The target was the UPF0102 protein BVG79_00261 from Rhodobacterales.

Target sequence: MTNGLRNTLQGAAAEDAVLRHYQALGANLLHRRWRGAGAEIDLILQHADLTLFVEVKSAPTFDRAAFALSPAQAQRIIRAADSYMAGRLQPTRLDLALVDGQGHVRVIENAFFI

Starting antibody Fv, numbered sequentially along each chain: VH: QVQLQQSRAELARPGASVKMSCKASGYDFTRYAMQWVKQRPGQALEWIGYILSLGNIVKNNQKFKDKATLTADKSSSTAYMQLSSLTSDDSAVYYCARGPSYFDYWGQGTTLTVSS VL: DIVLTQSPAILSVTPGDSVSLSCRASQSIAKMLHWYQQRSHESPRLLITYIFQLASGIPSRFSGNGSGTDFTLNINSVETEDFGMYFCQQSFNLPFTFGGGTKLEIK

The two are predicted to dock like this:
């Protein structure tokens, strides 16, 4: 399996782990890998009246996963989230979900500009 | 109950350095960035930078790049800011605050007075 | 850097009045605008996130609206504990920046 294909499969597994994490907290999936405004948002969820935009990063450790979000990517996600809401006044939150090499999930809430 | 307890007021001479602390309790210190903010008397707030102890990620306002050094100790849930080469312009109240984007909990502030 | 301009600088009111405080950004900041209150000799206190989302423990007489570059904090029926400074803050781009503040004072 090439590194690119293995990375894609690892990314999907990380997204599944993160989705399960939020579903256990009572959130419902709205979209997965939603594309708009020139960017891709890994997960869009609903929890009560809150719309959650989640970027998923994985690495062997949480410390390494935290380095994976660039400022440029964060900016694109912000614009895409704003486009998704299309002027709706529903509450929003933007989270960074980290997945370690063992599939454990840690969420940093409101983590734009890590 | 989230609390941020800052170190006591500092009096320093020009050219010296000081290191102030912000001890966090009531939450997982590694899940939130610690922000540092300057406020001179009667003036607006200035963002200095933040540190995320997970991954030791530091972002500084370029204005403070050579002034402020941010560190953290995960084992004691304490963030530190060192201010170097002090001048009278560094006299201010310095706050720590929790959060990567907006600042939901604030320390009580540490007053620094720089005088000869 | 993104400049936030607050107006008016001082707003003198009587308790019971309703007021609006303005914050204008030098460029679009999407919904990344937050409001803080600072009473005399106190630390800032988060009031509102993302234009309109009330922070925990904040009374419903506070509200926010706006979009893009123009934002408003509303206080319906000002109470005596509401006097103090109000700041807006943007988190769209680094460095994070604050507005210059509006002082809400008793008339």
């Amino acid at each position: 399996m090439t590194n690119g294909l293995r990375n894609t499969l690892q990314g999907a597994a990380a997204e599944d782990a993160v989705l399960r994490h939020y579903q256990a907290l009572g959130a419902n999936l709205l979209h997965r890998r939603w594309r708009g405004a020139g960017a891709e948002i890994d997960l869009i969820l609903q929890h009560a009246d809150l719309t959650l935009f989640v970027e998923v990063k994985s690495a062997p450790t949480f410390d390494r996963a935290a380095f994976a979000l660039s400022p440029a990517q964060a900016q694109r996600i912000i614009r895409a989230a704003d486009s998704y809401m299309a002027g709706r006044l529903q509450p929003t939150r933007l989270d960074l979900a980290l997945v370690d090499g063992q599939g454990h999930v840690r969420v940093i809430e409101n983590a734009f500009f890590i | 109950q989230v609390q941020l307890q800052q170190s006591r007021a500092e009096l320093a001479r020009p050219g010296a350095s000081v290191k102030m602390s912000c001890k966090a309790s009531g939450y997982d210190f590694t899940r939130y960035a610690m922000q540092w903010v300057k406020q001179r008397p009667g003036q607006a707030l200035e963002w200095i930078g933040y540190i995320l102890s997970l991954g030791n990620i530091v972002k500084n306002n370029q204005k403070f790049k050579d002034k402020a050094t941010l560190t953290a100790d995960k084992s004691s849930s304490t963030a530190y800011m060192q201010l170097s080469s002090l001048t009278s312009d560094d006299s201010a109240v310095y706050y720590c605050a929790r959060g990567p984007s907006y600042f939901d909990y604030w320390g009580q502030g540490t007053t620094l007075t720089v005088s000869s | 850097d993104i400049v936030l301009t607050q107006s008016p600088a001082i707003l003198s009111v009587t308790p019971g009045d309703s007021v609006s405080l303005s914050c204008r950004a030098s460029q679009s900041i999407a919904k990344m605008l937050h409001w803080y209150q600072q009473r005399s000799h106190e630390s800032p206190r988060l009031l509102i996130t993302y234009i309109f989302q009330l922070a925990s423990g904040i009374p419903s007489r506070f509200s926010g609206n706006g979009s893009g570059t123009d934002f408003t904090l509303n206080i319906n029926s000002v109470e005596t504990e509401d006097f103090g400074m109000y700041f807006c803050q943007q988190s769209f781009n680094l460095p994070f920046t604050f507005g210059g503040g509006t002082k809400l004072e008793i008339k």

All structures and outcomes described here reflect how a predictive model saw the interface, and none was measured in a laboratory.

## Trial 1: CDR-H2 and CDR-L2

The starting design, serving as the template, received two substitutions: heavy-chain tyrosine 50 to asparagine and light-chain glutamine 53 to threonine. The tyrosine had lain against target Phe113 and Ile114, hydrogen-bonding to their backbone, while the glutamine touched Pro91 and bonded to the Thr92 backbone. The calculation disfavored the pair. No reliable binding mode emerged, possibly because the shorter side chains could not reach those partners.

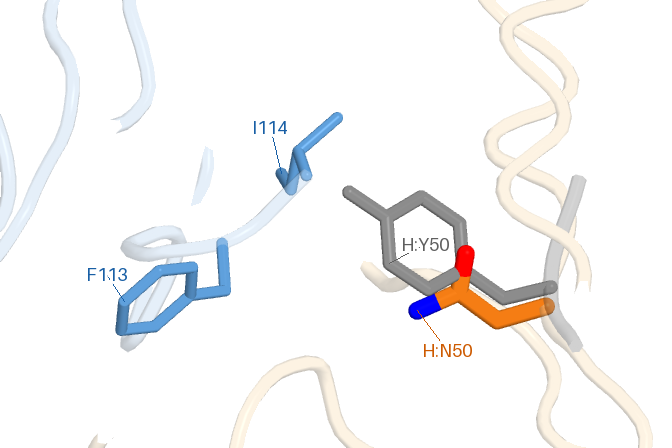
Heavy-chain tyrosine 50 to asparagine near target Phe113 and Ile114, with the old side chain gray, the new one orange and target residues blue. Only one of the repeated predictions is pictured each time, with dashes for its possible hydrogen bonds; only those that persist from model to model count as bonds in the text.

## Trial 2: CDR-L3

Light-chain serine 91 was changed to leucine, and light-chain phenylalanine 92 to tyrosine. The serine had grazed target Phe113; the phenylalanine rested on Ile78 and bonded through its backbone to Gln75. The prediction was essentially unchanged, so the template stayed. The leucine remained peripheral, and although the tyrosine added packing and a hydrogen bond with target Arg79, no net benefit followed.

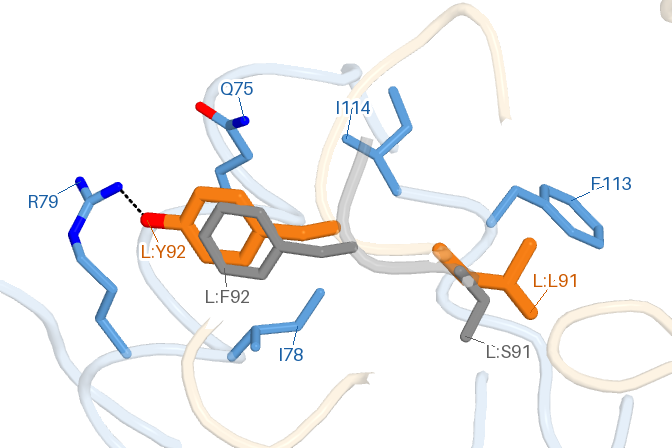
Light-chain serine 91 to leucine and phenylalanine 92 to tyrosine, with target Gln75, Ile78, Arg79 and Phe113.

## Trial 3: CDR-H3 and CDR-L1

Heavy-chain tyrosine 102, which packed against and hydrogen-bonded to target Asn110, became arginine. Light-chain methionine 32, in contact with target Ile78, became tyrosine. This variant was a much poorer predicted binder and could not be placed with confidence. A buried charge or a rigid ring crowding Ile78 might have been responsible.

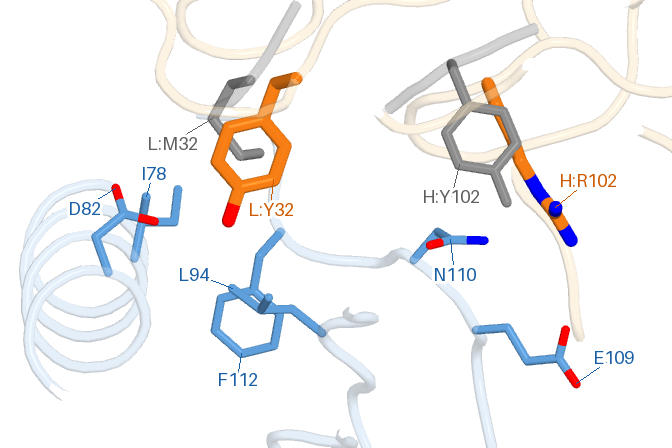
Heavy-chain tyrosine 102 to arginine and light-chain methionine 32 to tyrosine, with target Asn110 and Ile78.

## Trial 4: CDR-H1 and CDR-L2

This trial combined heavy-chain arginine 31 to glutamine with light-chain glutamine 53 to histidine. The arginine had pressed against the similarly charged target Arg106, and the glutamine had engaged Pro91 and Thr92. Together they were expected to reduce affinity sharply. The docking was uncertain, but since removing a repulsion should help, suspicion fell on the loss of light-chain Gln53.

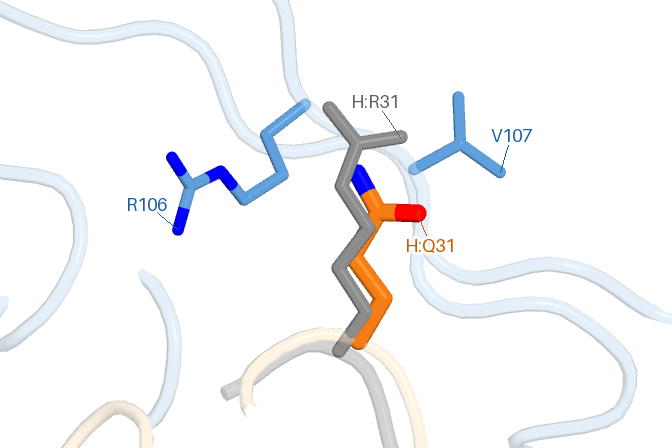
Heavy-chain arginine 31 to glutamine, beside target Arg106 and Val107.

## Trial 5: CDR-H1 and CDR-L2

Heavy-chain arginine 31, still beside target Arg106, was changed to lysine. Light-chain tyrosine 50, which only brushed target Thr92, Leu94 and Asn110, was changed to arginine. The variant came out ahead in the prediction and became the template. The lysine lay farther from Arg106, and the new arginine hydrogen-bonded to Thr92. Reduced repulsion, the added bond, or both could have accounted for the gain.

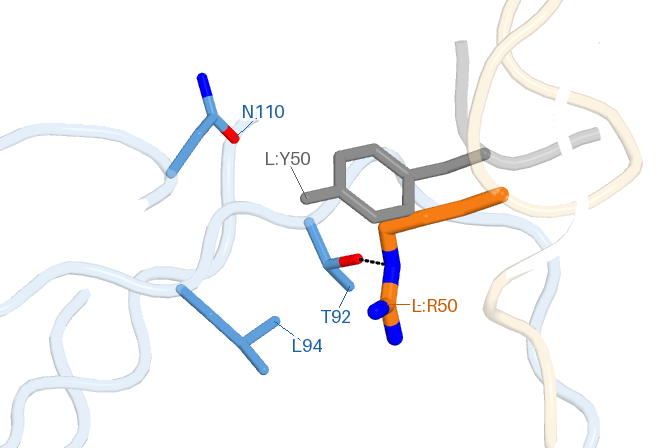
Light-chain tyrosine 50 to arginine, with target Thr92, Leu94 and Asn110.

## Trial 6: CDR-L1 and CDR-L2

The substitutions were light-chain methionine 32 to leucine and light-chain glutamine 53 to asparagine. The methionine had contacted target Ile78; the glutamine touched Pro91 and now bonded to both the backbone and side chain of Thr92. The calculation strongly disfavored the result and gave no dependable arrangement. Asparagine retains the amide but is one carbon shorter, perhaps too short to reach Thr92.

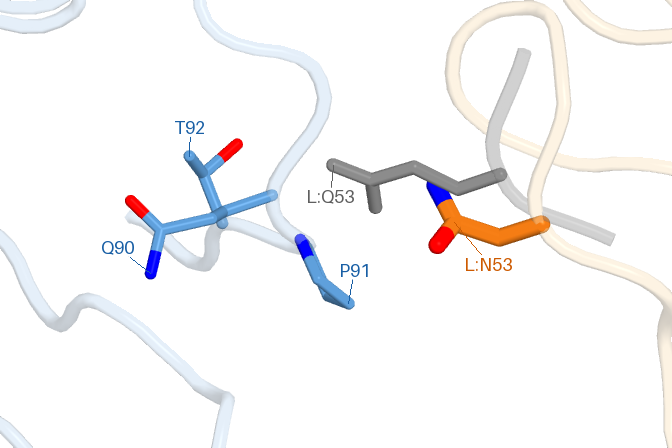
Light-chain glutamine 53 to asparagine, with target Gln90, Pro91 and Thr92.

## Trial 7: CDR-H2 and CDR-L3

Heavy-chain leucine 54, against target Phe62 and Asp63, became glutamate, while light-chain leucine 94, against target Phe113, became isoleucine. The design fell behind the template in the prediction. The glutamate formed a salt bridge with Arg106 but sat close to the negative Asp63, and the isoleucine kept no stable contact. Repulsion and lost packing plausibly outweighed the bridge.

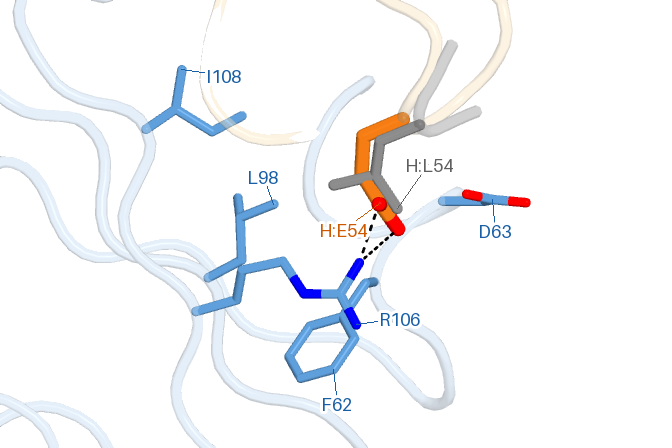
Heavy-chain leucine 54 to glutamate, with target Phe62, Asp63 and Arg106.

## Trial 8: CDR-H2 and CDR-L3

Heavy-chain glycine 55 to glutamate was paired with light-chain phenylalanine 96 to tyrosine. The glycine backbone had bonded to target Asp63, and the phenylalanine had met Phe113. A poorer predicted binder resulted, with no well-defined placement. An acid beside Asp63 may have been repelled, or the added hydroxyl may have suited a nonpolar contact badly.

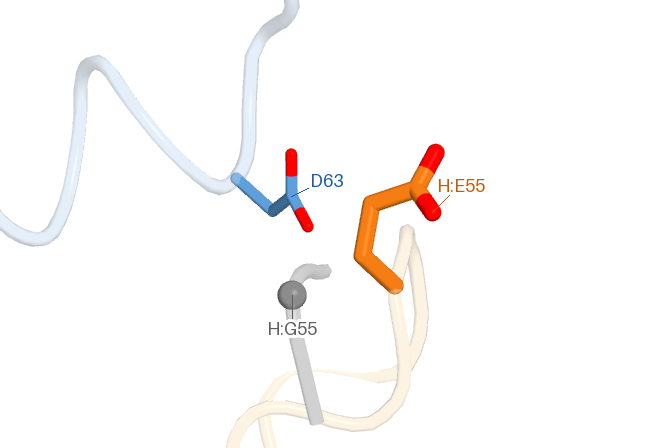
Heavy-chain glycine 55 to glutamate, next to target Asp63.

## Trial 9: CDR-L1 and CDR-L3

Light-chain lysine 31, salt-bridged to target Asp82, was changed to methionine, and light-chain asparagine 93, hydrogen-bonded to target Gln75, to aspartate. These substitutions were expected to enhance affinity and were carried forward. The aspartate kept the bond, while the methionine spread across target Ile78, Asp82 and Leu94. This broader, largely nonpolar packing may have outweighed the lost salt bridge and some heavy-chain contacts lost at target Phe113 and Ile114.

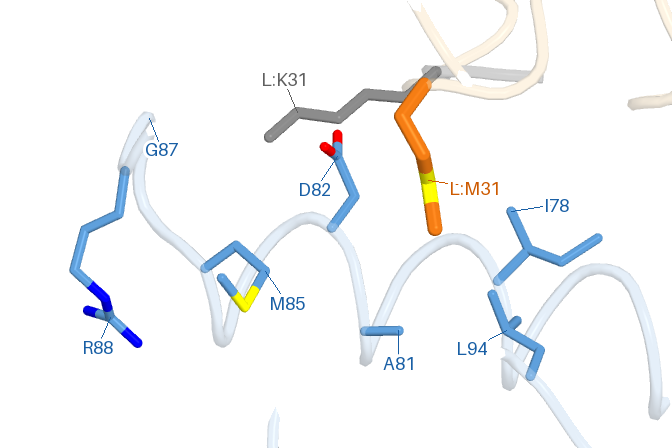
Light-chain lysine 31 to methionine, with target Ile78, Asp82 and Leu94.

## Trial 10: CDR-L1 and CDR-L2

Light-chain methionine 31 became leucine, and light-chain arginine 50 reverted to tyrosine. The methionine had spanned target Ile78, Asp82 and Leu94; the arginine now touched Leu94 and bonded to Asn110. The pair came out behind in the prediction. The tyrosine reproduced the arginine's contacts, whereas the leucine touched only Asp82 and Thr92. Reduced packing or the missing positive charge could have been the cause.

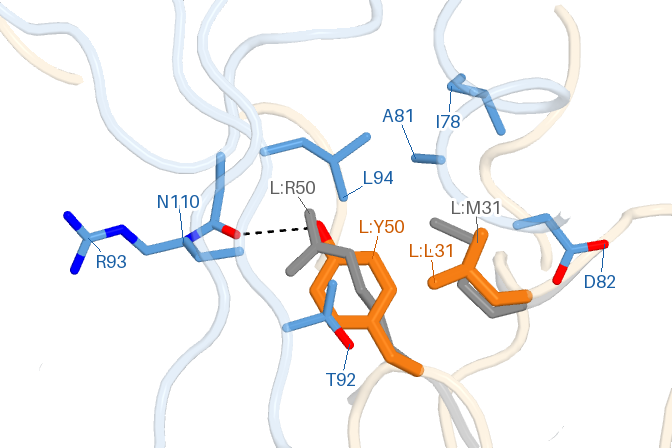
Light-chain methionine 31 to leucine and arginine 50 to tyrosine, with target Ile78, Asp82, Thr92, Leu94 and Asn110.

## Trial 11: CDR-H3 and CDR-L1

Heavy-chain tyrosine 102 to glutamine accompanied light-chain methionine 31 to leucine, altering the partner of target Asn110 and the residue spanning Ile78, Asp82 and Leu94. Predicted affinity held about level, and neither was adopted. The glutamine preserved both interactions with Asn110, while the leucine retained only Asp82. Leucine thus seemed tolerable, which pointed toward Tyr50 in the preceding trial, unless the glutamine had masked a loss.

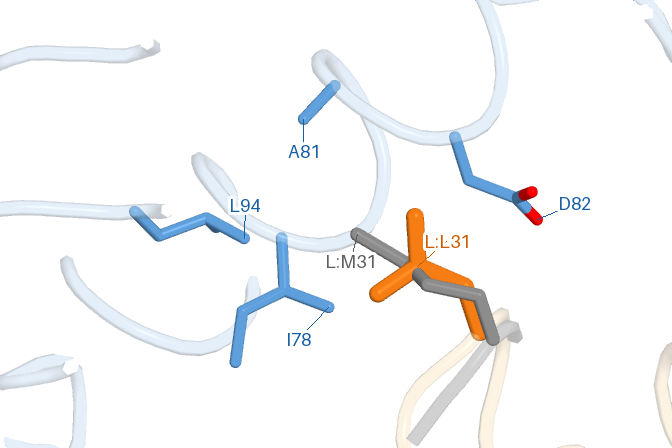
Light-chain methionine 31 to leucine, with target Ile78, Ala81, Asp82 and Leu94.

## Trial 12: CDR-L2 and CDR-L3

Light-chain glutamine 53, resting on target Pro91, was changed to glycine, and light-chain serine 91, barely reaching target Ile114, to arginine. The calculation disfavored this variant. The glycine made no lasting contact, and the arginine merely skimmed Phe112 and Phe113, so packing was apparently surrendered for little return.

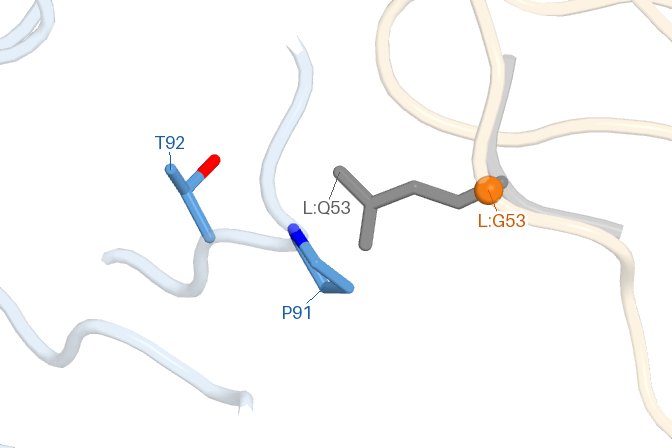
Light-chain glutamine 53 to glycine, near target Pro91 and Thr92.

## Trial 13: CDR-H2 and CDR-L1

Heavy-chain leucine 52, loosely near target Ala66 and Ile108, became phenylalanine; light-chain methionine 32, against target Ile78, became leucine. The variant drew roughly even in the prediction, and the template stood. The phenylalanine packed against Ile108 and the leucine kept Ile78, but losses elsewhere, including the salt bridge from heavy-chain Lys74 to target Asp63, may have offset any gain. Tolerance of leucine here further implicated Asn53 in trial 6.

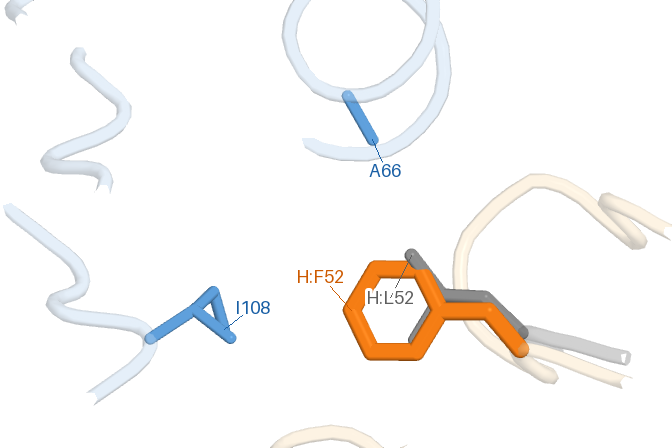
Heavy-chain leucine 52 to phenylalanine, with target Ala66 and Ile108.

## Trial 14: CDR-L2 and CDR-L3

Two reversions were combined: light-chain arginine 50 to tyrosine and light-chain aspartate 93 to asparagine. The arginine had engaged target Leu94 and Asn110, and the aspartate Gln75. The pair was expected to reduce affinity. Both replacements kept those contacts, leaving no local explanation, although heavy-chain contacts shifted. As in trial 10, restoring the tyrosine accompanied a decline, suggesting a preference for arginine.

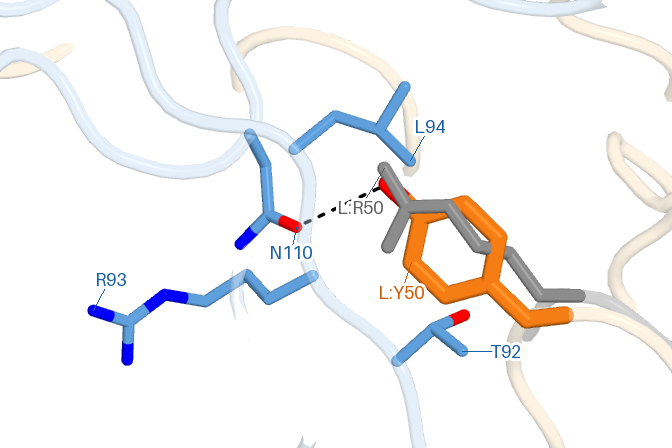
Light-chain arginine 50 to tyrosine, with target Thr92, Leu94 and Asn110.

## Trial 15: CDR-H3 and CDR-L1

Heavy-chain tyrosine 102, the partner of target Asn110, was changed to glutamine, and light-chain alanine 30, which touched target Asp82, to asparagine. The calculation favored the combination, and both were kept. The glutamine maintained the Asn110 interactions, the asparagine added a hydrogen bond to Asp82, and heavy-chain Ser101 gained one to the target Phe112 backbone. Trial 11 made the asparagine the likelier contributor, although it was never tested alone.

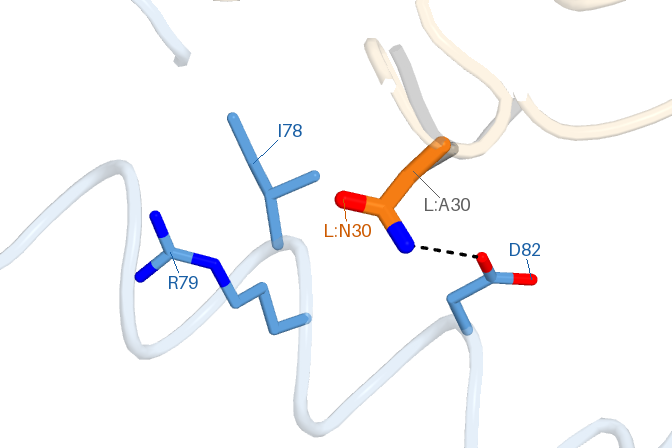
Light-chain alanine 30 to asparagine, with target Ile78, Arg79 and Asp82.

## The resulting design

The best design combined the substitutions of trials 5, 9 and 15. It was a far better predicted binder than the start, with a confidently modelled interface.

Its sequence: VH: QVQLQQSRAELARPGASVKMSCKASGYDFTKYAMQWVKQRPGQALEWIGYILSLGNIVKNNQKFKDKATLTADKSSSTAYMQLSSLTSDDSAVYYCARGPSQFDYWGQGTTLTVSS VL: DIVLTQSPAILSVTPGDSVSLSCRASQSINMMLHWYQQRSHESPRLLITRIFQLASGIPSRFSGNGSGTDFTLNINSVETEDFGMYFCQQSFDLPFTFGGGTKLEIK

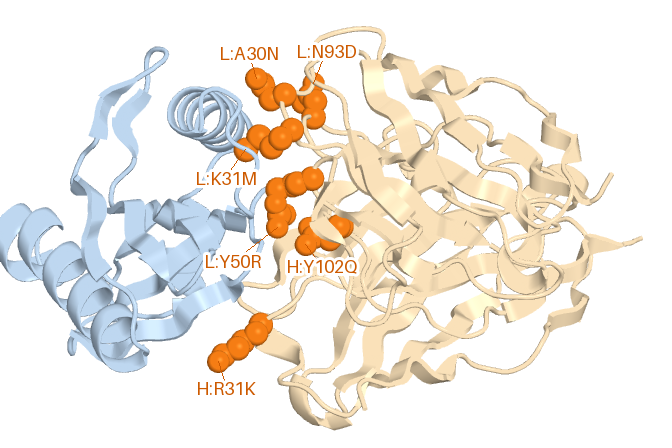
The final complex, with the target pale blue, the binder pale orange and side chains that differ from the start shown as orange spheres.

Because substitutions came in pairs, preferences at single positions remained inferences. Along the target helix bearing Gln75, Ile78 and Asp82, the predictions favored a hydrogen-bond donor at light-chain position 30, flexible nonpolar residues at 31 and 32, an aromatic ring at 92 and aspartate at 93. Near target Pro91, Thr92 and Asn110, they favored long polar side chains: light-chain Arg50 and Gln53, with glutamine or tyrosine at heavy-chain position 102. Every variant lacking Gln53 came out behind.

The target's terminal Phe113 and Ile114 were covered by aromatic and aliphatic residues, notably heavy-chain Tyr50 and light-chain Leu94 and Phe96. Around target Phe62 and Asp63, the favored designs kept heavy-chain Leu54, Gly55 and Lys74, with Lys31 beside target Arg106. The calculations argued against acids near Asp63, shortening the side chains that reach the target backbone, and the pairing of heavy-chain Arg102 with light-chain Tyr32.